The binder covered a patch of the target made of strand faces and the loops beside them, including a methionine-rich loop. The target was a YtkA-like domain-containing protein from Anaerobacillus, possibly just one domain of it, and the binder was a 72-residue minibinder that met it with two helices. Nothing was measured in the lab: the structures were predicted, and each effect was judged from the modelled interface.

Target sequence: MRKFNLFMTFFIMVMVVTGCSTSNPPAEVQVTFLDDGQTISTNDFHTYTVQIKNKDGLALDVESVYMFMNMKMMNHPIEGTMNKVDTGLYEIDLPLAMSGDWYVDVSVTYKGETIVYEDFSITAEGPKQMEWMKGFNKDHK

Starting binder: SRRRIRRFFRNLRRSQRRHREYVRRRLRRIRRLARRGELSPEEVREEYEEVREIIRMNIRFNIEQLIDVLED

The predicted pose of the binder on its target:
């Protein structure tokens, strides 16, 4: 009885391994968040800019670019789909809820694959904006 | 909807991890400065109260966001 179970388990494992050969190609996309490390006022919406290039440093159009921002201190997600304004150049106007350290994620969809770039940050300075304390999603007006 | 609820909790888990890291770093800084004599006892109490307020606000806004997700 146990020998049949071991054979079926081994056979299933072999089939699963052979089915997992799909590789994600190396990232051909270079993402630059032009506002990275900047101090941004909470007094008004700010225009954030992302530049996308191929591995050769040439401007590259992608399927979509999504920005997600949140505080390290507490949860005020500020997010939306960026608009293409030129080849490989994407912008979005977003508010900030309060002063402090914010992390910024840029999600890029290219050739049907989505990659999240998580190494970006900004510093917010200025008054609390109570209307944005629950977050803001520009795609969900 | 179940999809929006799942997204909310996925984002909340990441946010709470970052929040805990922030709180830990803030508490380490307070202890370091107090040990070095760079904060008075009253300044230490004020720093700890500020950390407590940050925790309270985080809980409040997480609950408010969850209610919004559930009502939609």
């Amino acid at each position: 009885m146990r020998k049949f179970n071991l054979f079926m388990t081994f056979f299933i494992m072999v089939m699963v391994v052979t089915g997992c050969s799909t590789s994600n190609p190396p990232a051909e996309v270079q993402v630059t968040f032009l506002d990275d490390g900047q101090t941004i006022s909470t007094n008004d919406f700010h225009t954030y800019t992302v530049q996308i290039k191929n591995k050769d440093g040439l401007a590259l159009d992608v399927e979509s670019v999504y920005m997600f921002m949140n505080m390290k201190m507490m949860n005020h997600p500020i997010e939306g789909t960026m608009n293409k304004v030129d080849t490989g150049l994407y912008e979005i106007d977003l508010p900030l809820a309060m002063s402090g350290d914010w992390y910024v994620d840029v999600s890029v969809t290219y050739k049907g694959e989505t990659i999240v770039y998580e190494d970006f940050s900004i510093t917010a300075e200025g008054p609390k904006q109570m209307e944005w304390m629950k977050g803001f999603n520009k795609d969900h007006k | 909807s179940r999809r929006r609820i799942r997204r909310f909790f996925r984002n909340l888990r990441r946010s709470q991890r970052r929040h805990r890291e922030y709180v830990r770093r803030r508490l380490r800084r307070i202890r370091r400065l107090a040990r070095r004599g760079e904060l008075s006892p009253e300044e230490v109490r004020e720093e700890y109260e500020e950390v407590r307020e940050i925790i309270r606000m985080n809980i409040r806004f997480n609950i408010e966001q969850l209610i919004d997700v559930l009502e939609d």

On the binder's first helix, N11 lay against target F68, R14 and R18 against target Y103, and Y22 against target M73. The second helix followed the target loop from M73 to P77 and reached M133 and K134. Each round began from the parent, the best design up to that point.

## Round 1: R14Q/R18M

Both binder arginines rested on target Y103, and R14 also formed a salt bridge with target D105. R14Q/R18M was a far poorer predicted binder and could not be placed reliably on the target. Losing the salt bridge is a plausible cause, but the two mutations cannot be separated.

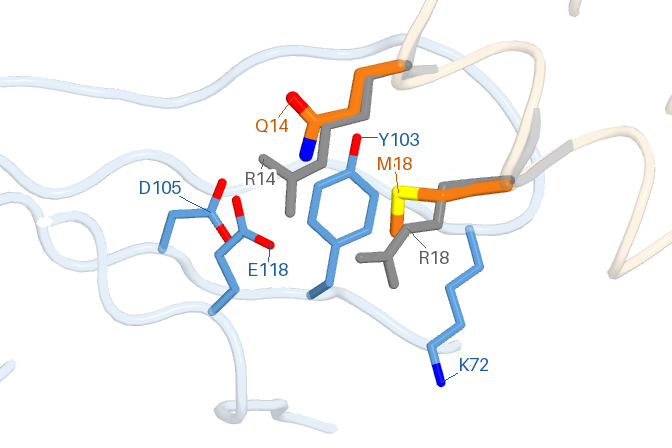
R14Q/R18M laid onto the parent's pose near target K72, Y103, D105 and E118, with old side chains gray, new ones orange and target residues blue. In every panel, a dashed line is a polar contact in that particular model; some don't hold up in repeat predictions, and the text doesn't count them.

## Round 2: R14H/N58Q

R14H/N58Q replaced the arginine paired with target D105 and lengthened binder N58, which sat against target M74. Predicted affinity decreased sharply, leaving no dependable pose. Histidine is shorter than arginine and mostly neutral, so it probably could not keep the salt bridge, though N58Q may also have contributed.

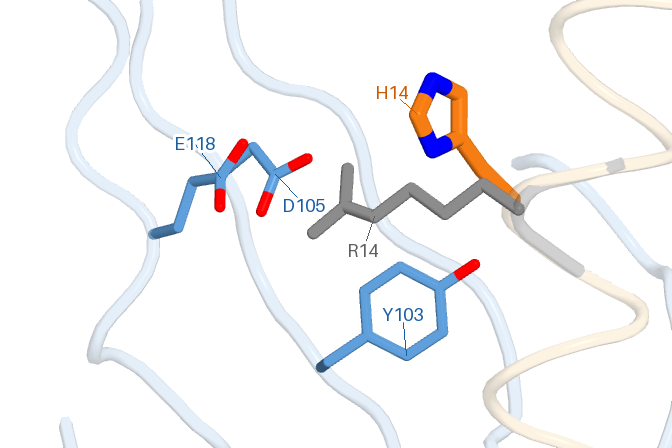
R14H laid onto the parent's pose, beside target Y103, D105 and E118.

## Round 3: Q65M

Q65M removed a second-helix glutamine that hydrogen-bonded to the side chain and backbone of target N75 and touched P77 and K134. The variant was predicted to bind more tightly and became the parent. The pose shifted, with M65 lying against target N75 and P77 and binder N58 now bonding to the N75 backbone. A flexible, nonpolar side chain may have suited this part of the loop better.

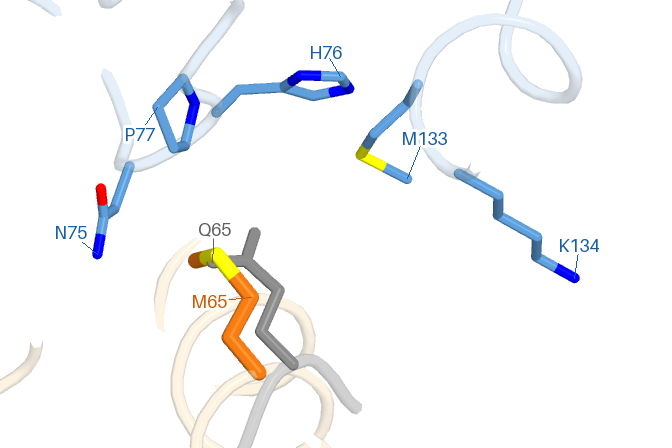
Q65M among target N75, H76, P77, M133 and K134.

## Round 4: F61M

In the new parent, binder F61 rested on target M74, H76 and M130. F61M was predicted to weaken binding. The methionine contacted target M133 instead, and binder N58 lost its hold on target M74 and N75. Binder M65 and D68 gained contacts with target K134, apparently too little to compensate.

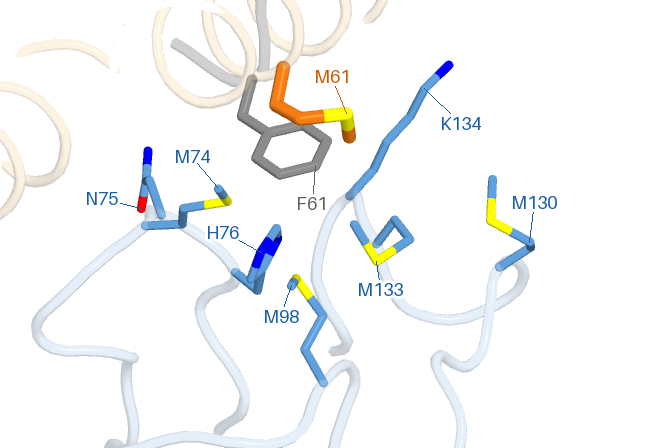
F61M with target M74, H76, M130, M133 and K134.

## Round 5: S15T/R18L

S15T/R18L changed binder S15, which touched target N75, and R18, which lay on target Y103. This was a poorer predicted binder. T15 still met N75, and L18 reached target K72 as well as Y103, but binder F61 left target H76 and N58 lost its hydrogen bond. The branched side chains may have altered how the helices sat, although neither was tested alone.

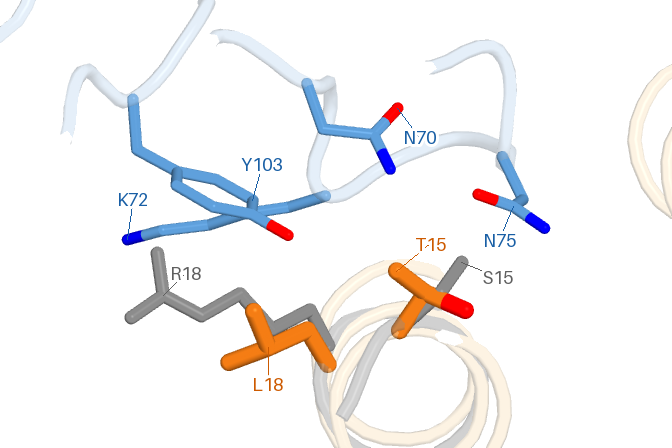
S15T/R18L near target N70, K72, N75 and Y103, with the parent laid onto the new pose.

## Round 6: M65L

M65L put leucine in place of the binder methionine lying against target N75 and P77. It was predicted to impair binding severely. The pose moved, L65 touched target N75 and K134, and binder N58 no longer bonded to the loop backbone. Since both side chains are nonpolar, shape probably mattered: leucine is branched and has less reach.

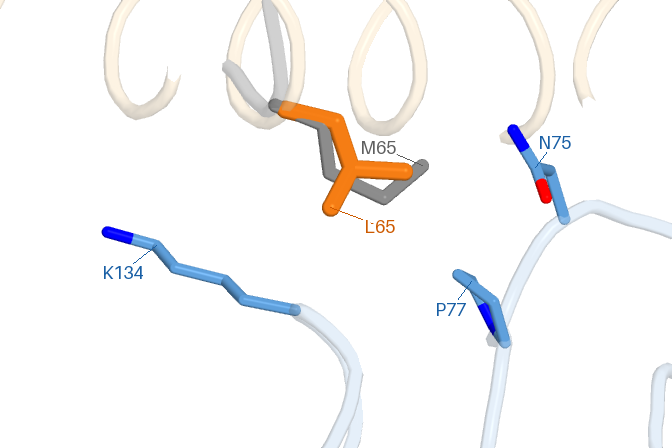
M65L beside target N75, P77 and K134, with the parent laid onto the new pose.

## Round 7: R14N/I54M

R14N/I54M altered the binder arginine at target Y103 and D105, together with I54, which sat on target M73. The variant was predicted to bind much more weakly, and its placement was uncertain. Asparagine cannot form a salt bridge, which fits the earlier changes at R14, but again a second mutation clouded the cause.

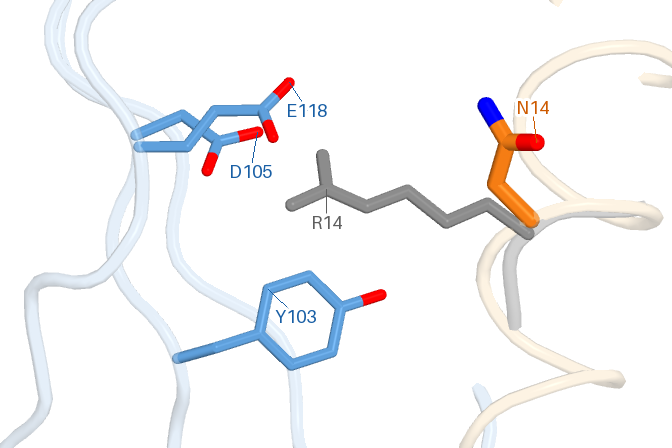
R14N laid onto the parent's pose, near target Y103, D105 and E118.

## Round 8: F61S

F61S exchanged the binder ring touching target M74, H76 and M130 for a small polar group. Predicted affinity decreased greatly, and no trustworthy pose emerged. Serine presumably left this methionine-rich surface without a nonpolar partner.

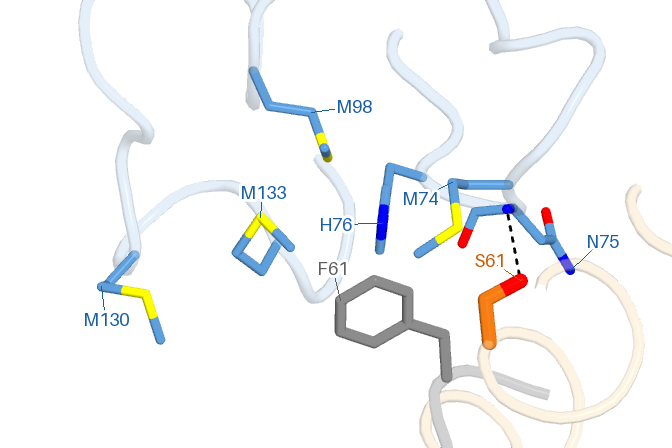
F61S with target M74, H76, M98, M130 and M133.

## Round 9: R7W/L12F

Binder R7 formed a salt bridge with target E79, while L12 only grazed target N75. R7W/L12F was predicted to weaken binding. W7 lay against target P77 and E79 and hydrogen-bonded to the latter, while F12 stayed peripheral. Binder N58 lost its hydrogen bond, and F61 its contact with target M74. Giving up the charge pair may have cost more than the ring returned, though F12 cannot be excluded.

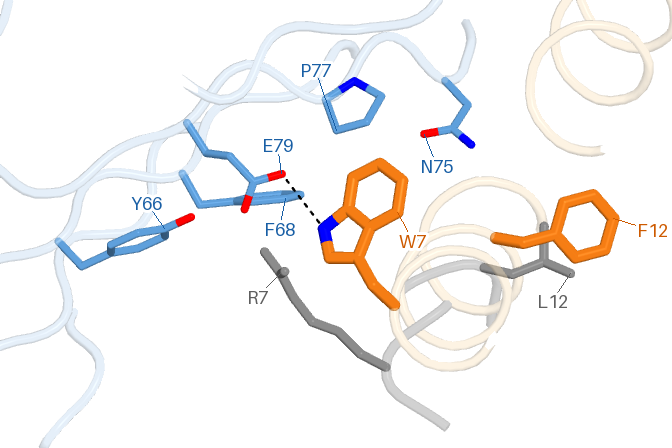
R7W/L12F near target Y66, F68, N75, P77 and E79.

## Round 10: Y22N

Y22N replaced the first-helix tyrosine resting on target M73. The result was a much poorer predicted binder with no reliable placement. Methionine packs well against aromatic rings, and a short amide probably could not supply that surface.

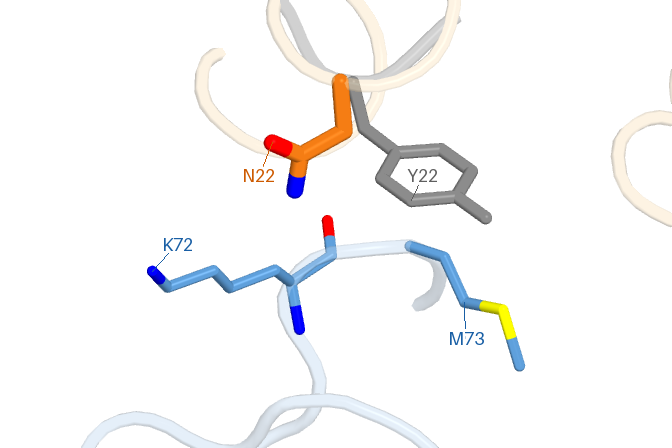
Y22N laid onto the parent's pose, beside target K72 and M73.

## Round 11: F61L

F61L exchanged the binder ring touching target M74, H76 and M130 for a smaller aliphatic group. Predicted affinity increased, and the mutation was carried forward with Q65M. L61 only brushed target M74, N75, H76, M133 and K134. Binder M65 moved from target P77 to K134, binder D68 formed a salt bridge with that lysine, and N58 lost its hydrogen bond.

Similar changes around K134 and N58 had accompanied F61M, so the contacts do not explain the gain. Perhaps compact leucine simply fitted the space better.

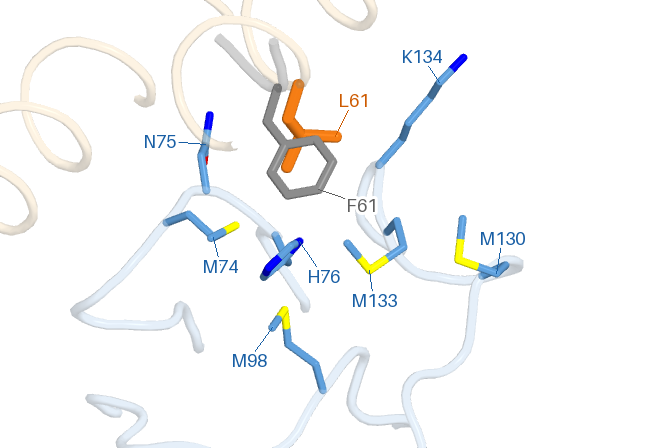
F61L among target M74, N75, H76, M130, M133 and K134.

## Round 12: Y22F/I54E

Binder Y22 and I54 both lay against target M73, from different helices. Y22F/I54E was predicted to impair binding greatly, and the complex could not be modelled with confidence. Phenylalanine keeps the ring, so a charged glutamate beside the methionine is the likelier cause, but the tyrosine hydroxyl may also have mattered.

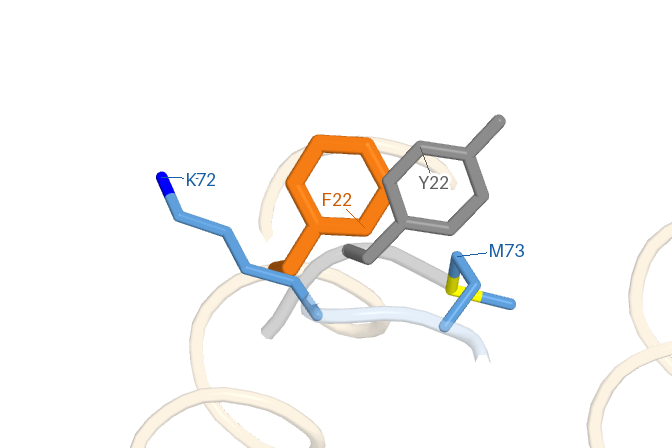
Y22F beside target K72 and M73.

## Round 13: N11R

N11R lengthened the binder residue resting on target F68 and gave it a charge. Predicted affinity was essentially unchanged, and the parent was kept. R11 preserved that contact and added a salt bridge to target E79. Binder R7 was already placed to pair with that glutamate, so another arginine may have had little to add.

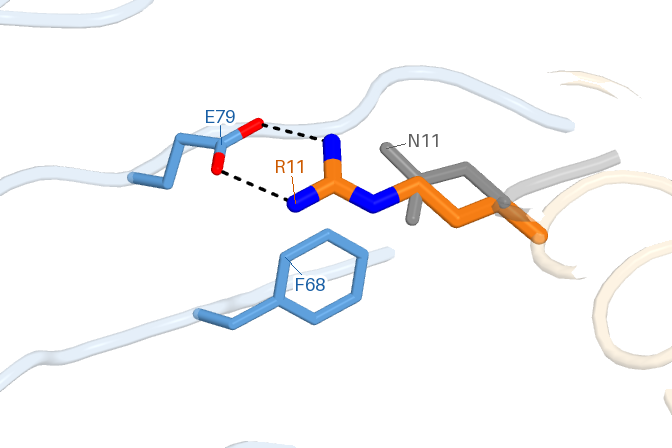
N11R with target F68 and E79.

## Round 14: Y22D

Y22D put an acid in place of the binder ring on target M73. The variant was predicted to bind far more weakly and had no credible pose. As with Y22N, a short polar side chain seems a poor partner for the methionine.

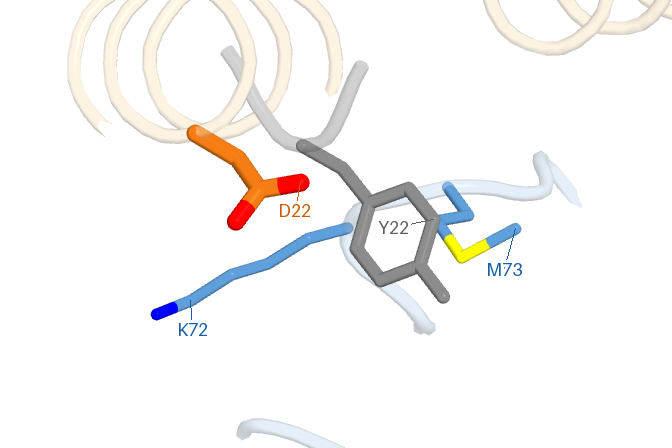
Y22D laid onto the parent's pose, near target K72 and M73.

## Round 15: L61W

L61W enlarged the binder leucine that lightly touched target M74, N75, H76, M133 and K134. Predicted affinity decreased steeply. Tryptophan pressed against all of those residues and hydrogen-bonded to the N75 backbone, while binder M57 lost target M74. The richer contacts do not account for the result, though the bulky ring may have disturbed the seating of the second helix.

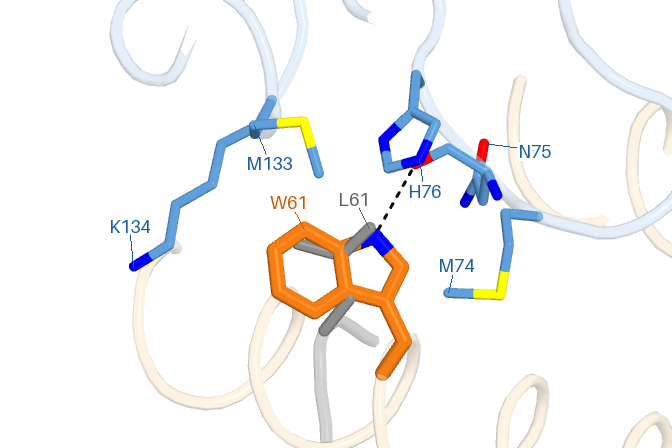
L61W among target M74, N75, H76, M133 and K134.

## Round 16: M65Y

Binder M65 now lay against target N75 and K134. M65Y made a far poorer predicted binder. Tyrosine contacted target P77 instead, and the salt bridge from binder D68 to K134 disappeared, although binder N58 regained its hydrogen bond. Taken with M65L, this suggests that the site favored a slender, flexible side chain.

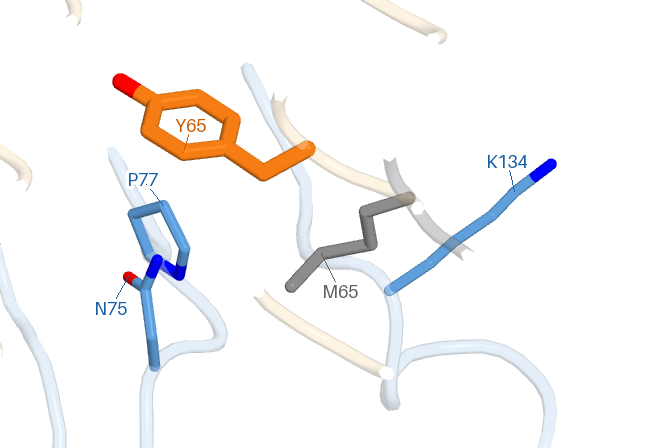
M65Y beside target N75, P77 and K134.

## Round 17: R18M/N62L

R18M/N62L changed binder R18, on target Y103, and N62, which hydrogen-bonded to target N75. The pair was predicted to weaken binding greatly, leaving the pose unresolved. Leucine cannot make that hydrogen bond, a possible explanation, but R18M was never tested alone.

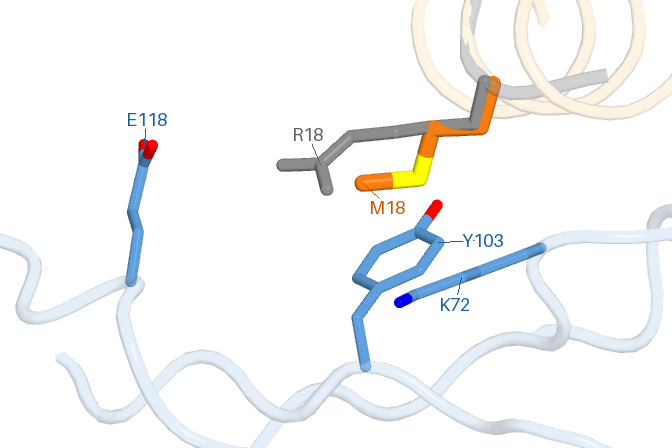
R18M laid onto the parent's pose, near target K72, Y103 and E118.

## Round 18: R18Y/R36E

R18Y/R36E changed binder R18, on target Y103, and R36, which had no consistent contact with the target. The pair was predicted to improve binding, and this design became the parent. Y18 lay against both K72 and Y103 of the target, while E36 made no lasting contact.

A tyrosine ring could suit the lysine's aliphatic stem and the neighboring aromatic ring. Still, L18 had reached the same residues in round 5, and an effect of R36E on charge or helix stability cannot be ruled out.

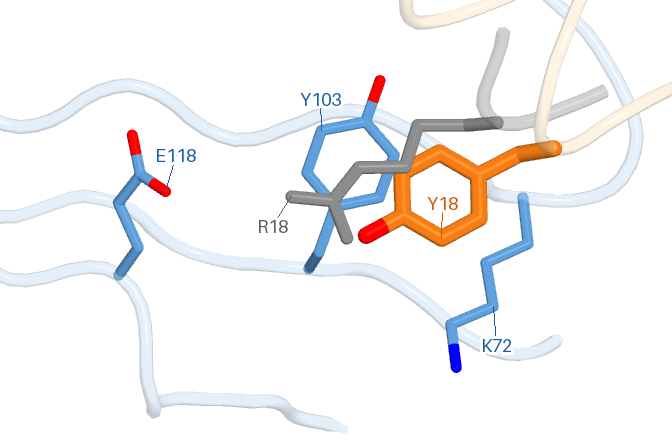
R18Y with target K72, Y103 and E118.

## Round 19: S15L/L61M

In this parent, binder S15 touched target N75, and L61 rested on target M133 and K134. S15L/L61M was predicted to bind much more weakly, without a dependable pose. Methionine at 61 had already been unfavorable relative to phenylalanine, and leucine at 15 may have crowded the target loop, so both could have contributed.

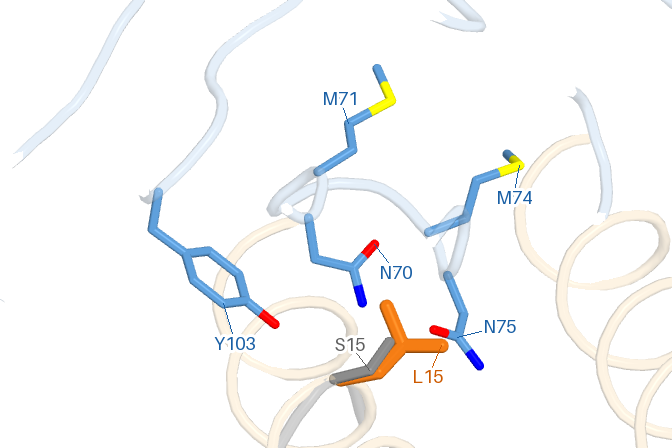
S15L laid onto the parent's pose, near target N70, M71, M74, N75 and Y103.

## The final design

The best design came from round 18 and carried R18Y/R36E/F61L/Q65M. It was a far better predicted binder than the start, with a confidently modelled interface.

Final binder: SRRRIRRFFRNLRRSQRYHREYVRRRLRRIRRLAREGELSPEEVREEYEEVREIIRMNIRLNIEMLIDVLED

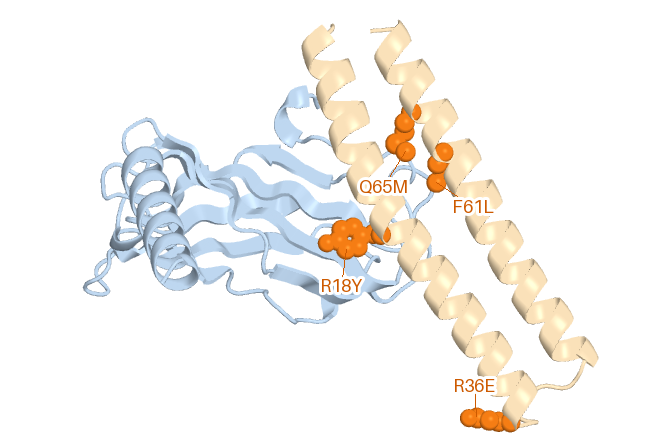
The whole final complex, with the target pale blue, the binder pale orange and the side chains that differ from the start as orange spheres.

## What this target wants

The predictions favored a binder that surrounded the target's K72 to N75 loop. Binder Y22 and I54 covered target M73, and M57 and N58 covered target M74. Binder H19 hydrogen-bonded to the loop backbone, while the small S15 and the hydrogen-bonding N62 met target N75. Around this core, binder N11 rested on target F68, and salt bridges joined binder R7, R14 and D68 to target E79, D105 and K134, respectively.

The clearest preferences, from single mutations, were for leucine at binder position 61, a flexible methionine at 65, and tyrosine over short polar residues at 22. Arginine at 14, tyrosine at 18 and isoleucine at 54 also appeared favored, though only on the evidence of paired mutations.

The predictions argued against a very small or very bulky residue at 61 and against leucine or tyrosine at 65. Less directly, they disfavored enlarging S15, placing a charge at 54 or making 62 nonpolar. Added contacts alone were a poor guide to predicted affinity, and the size and shape of the side chains beside the loop seemed to matter more.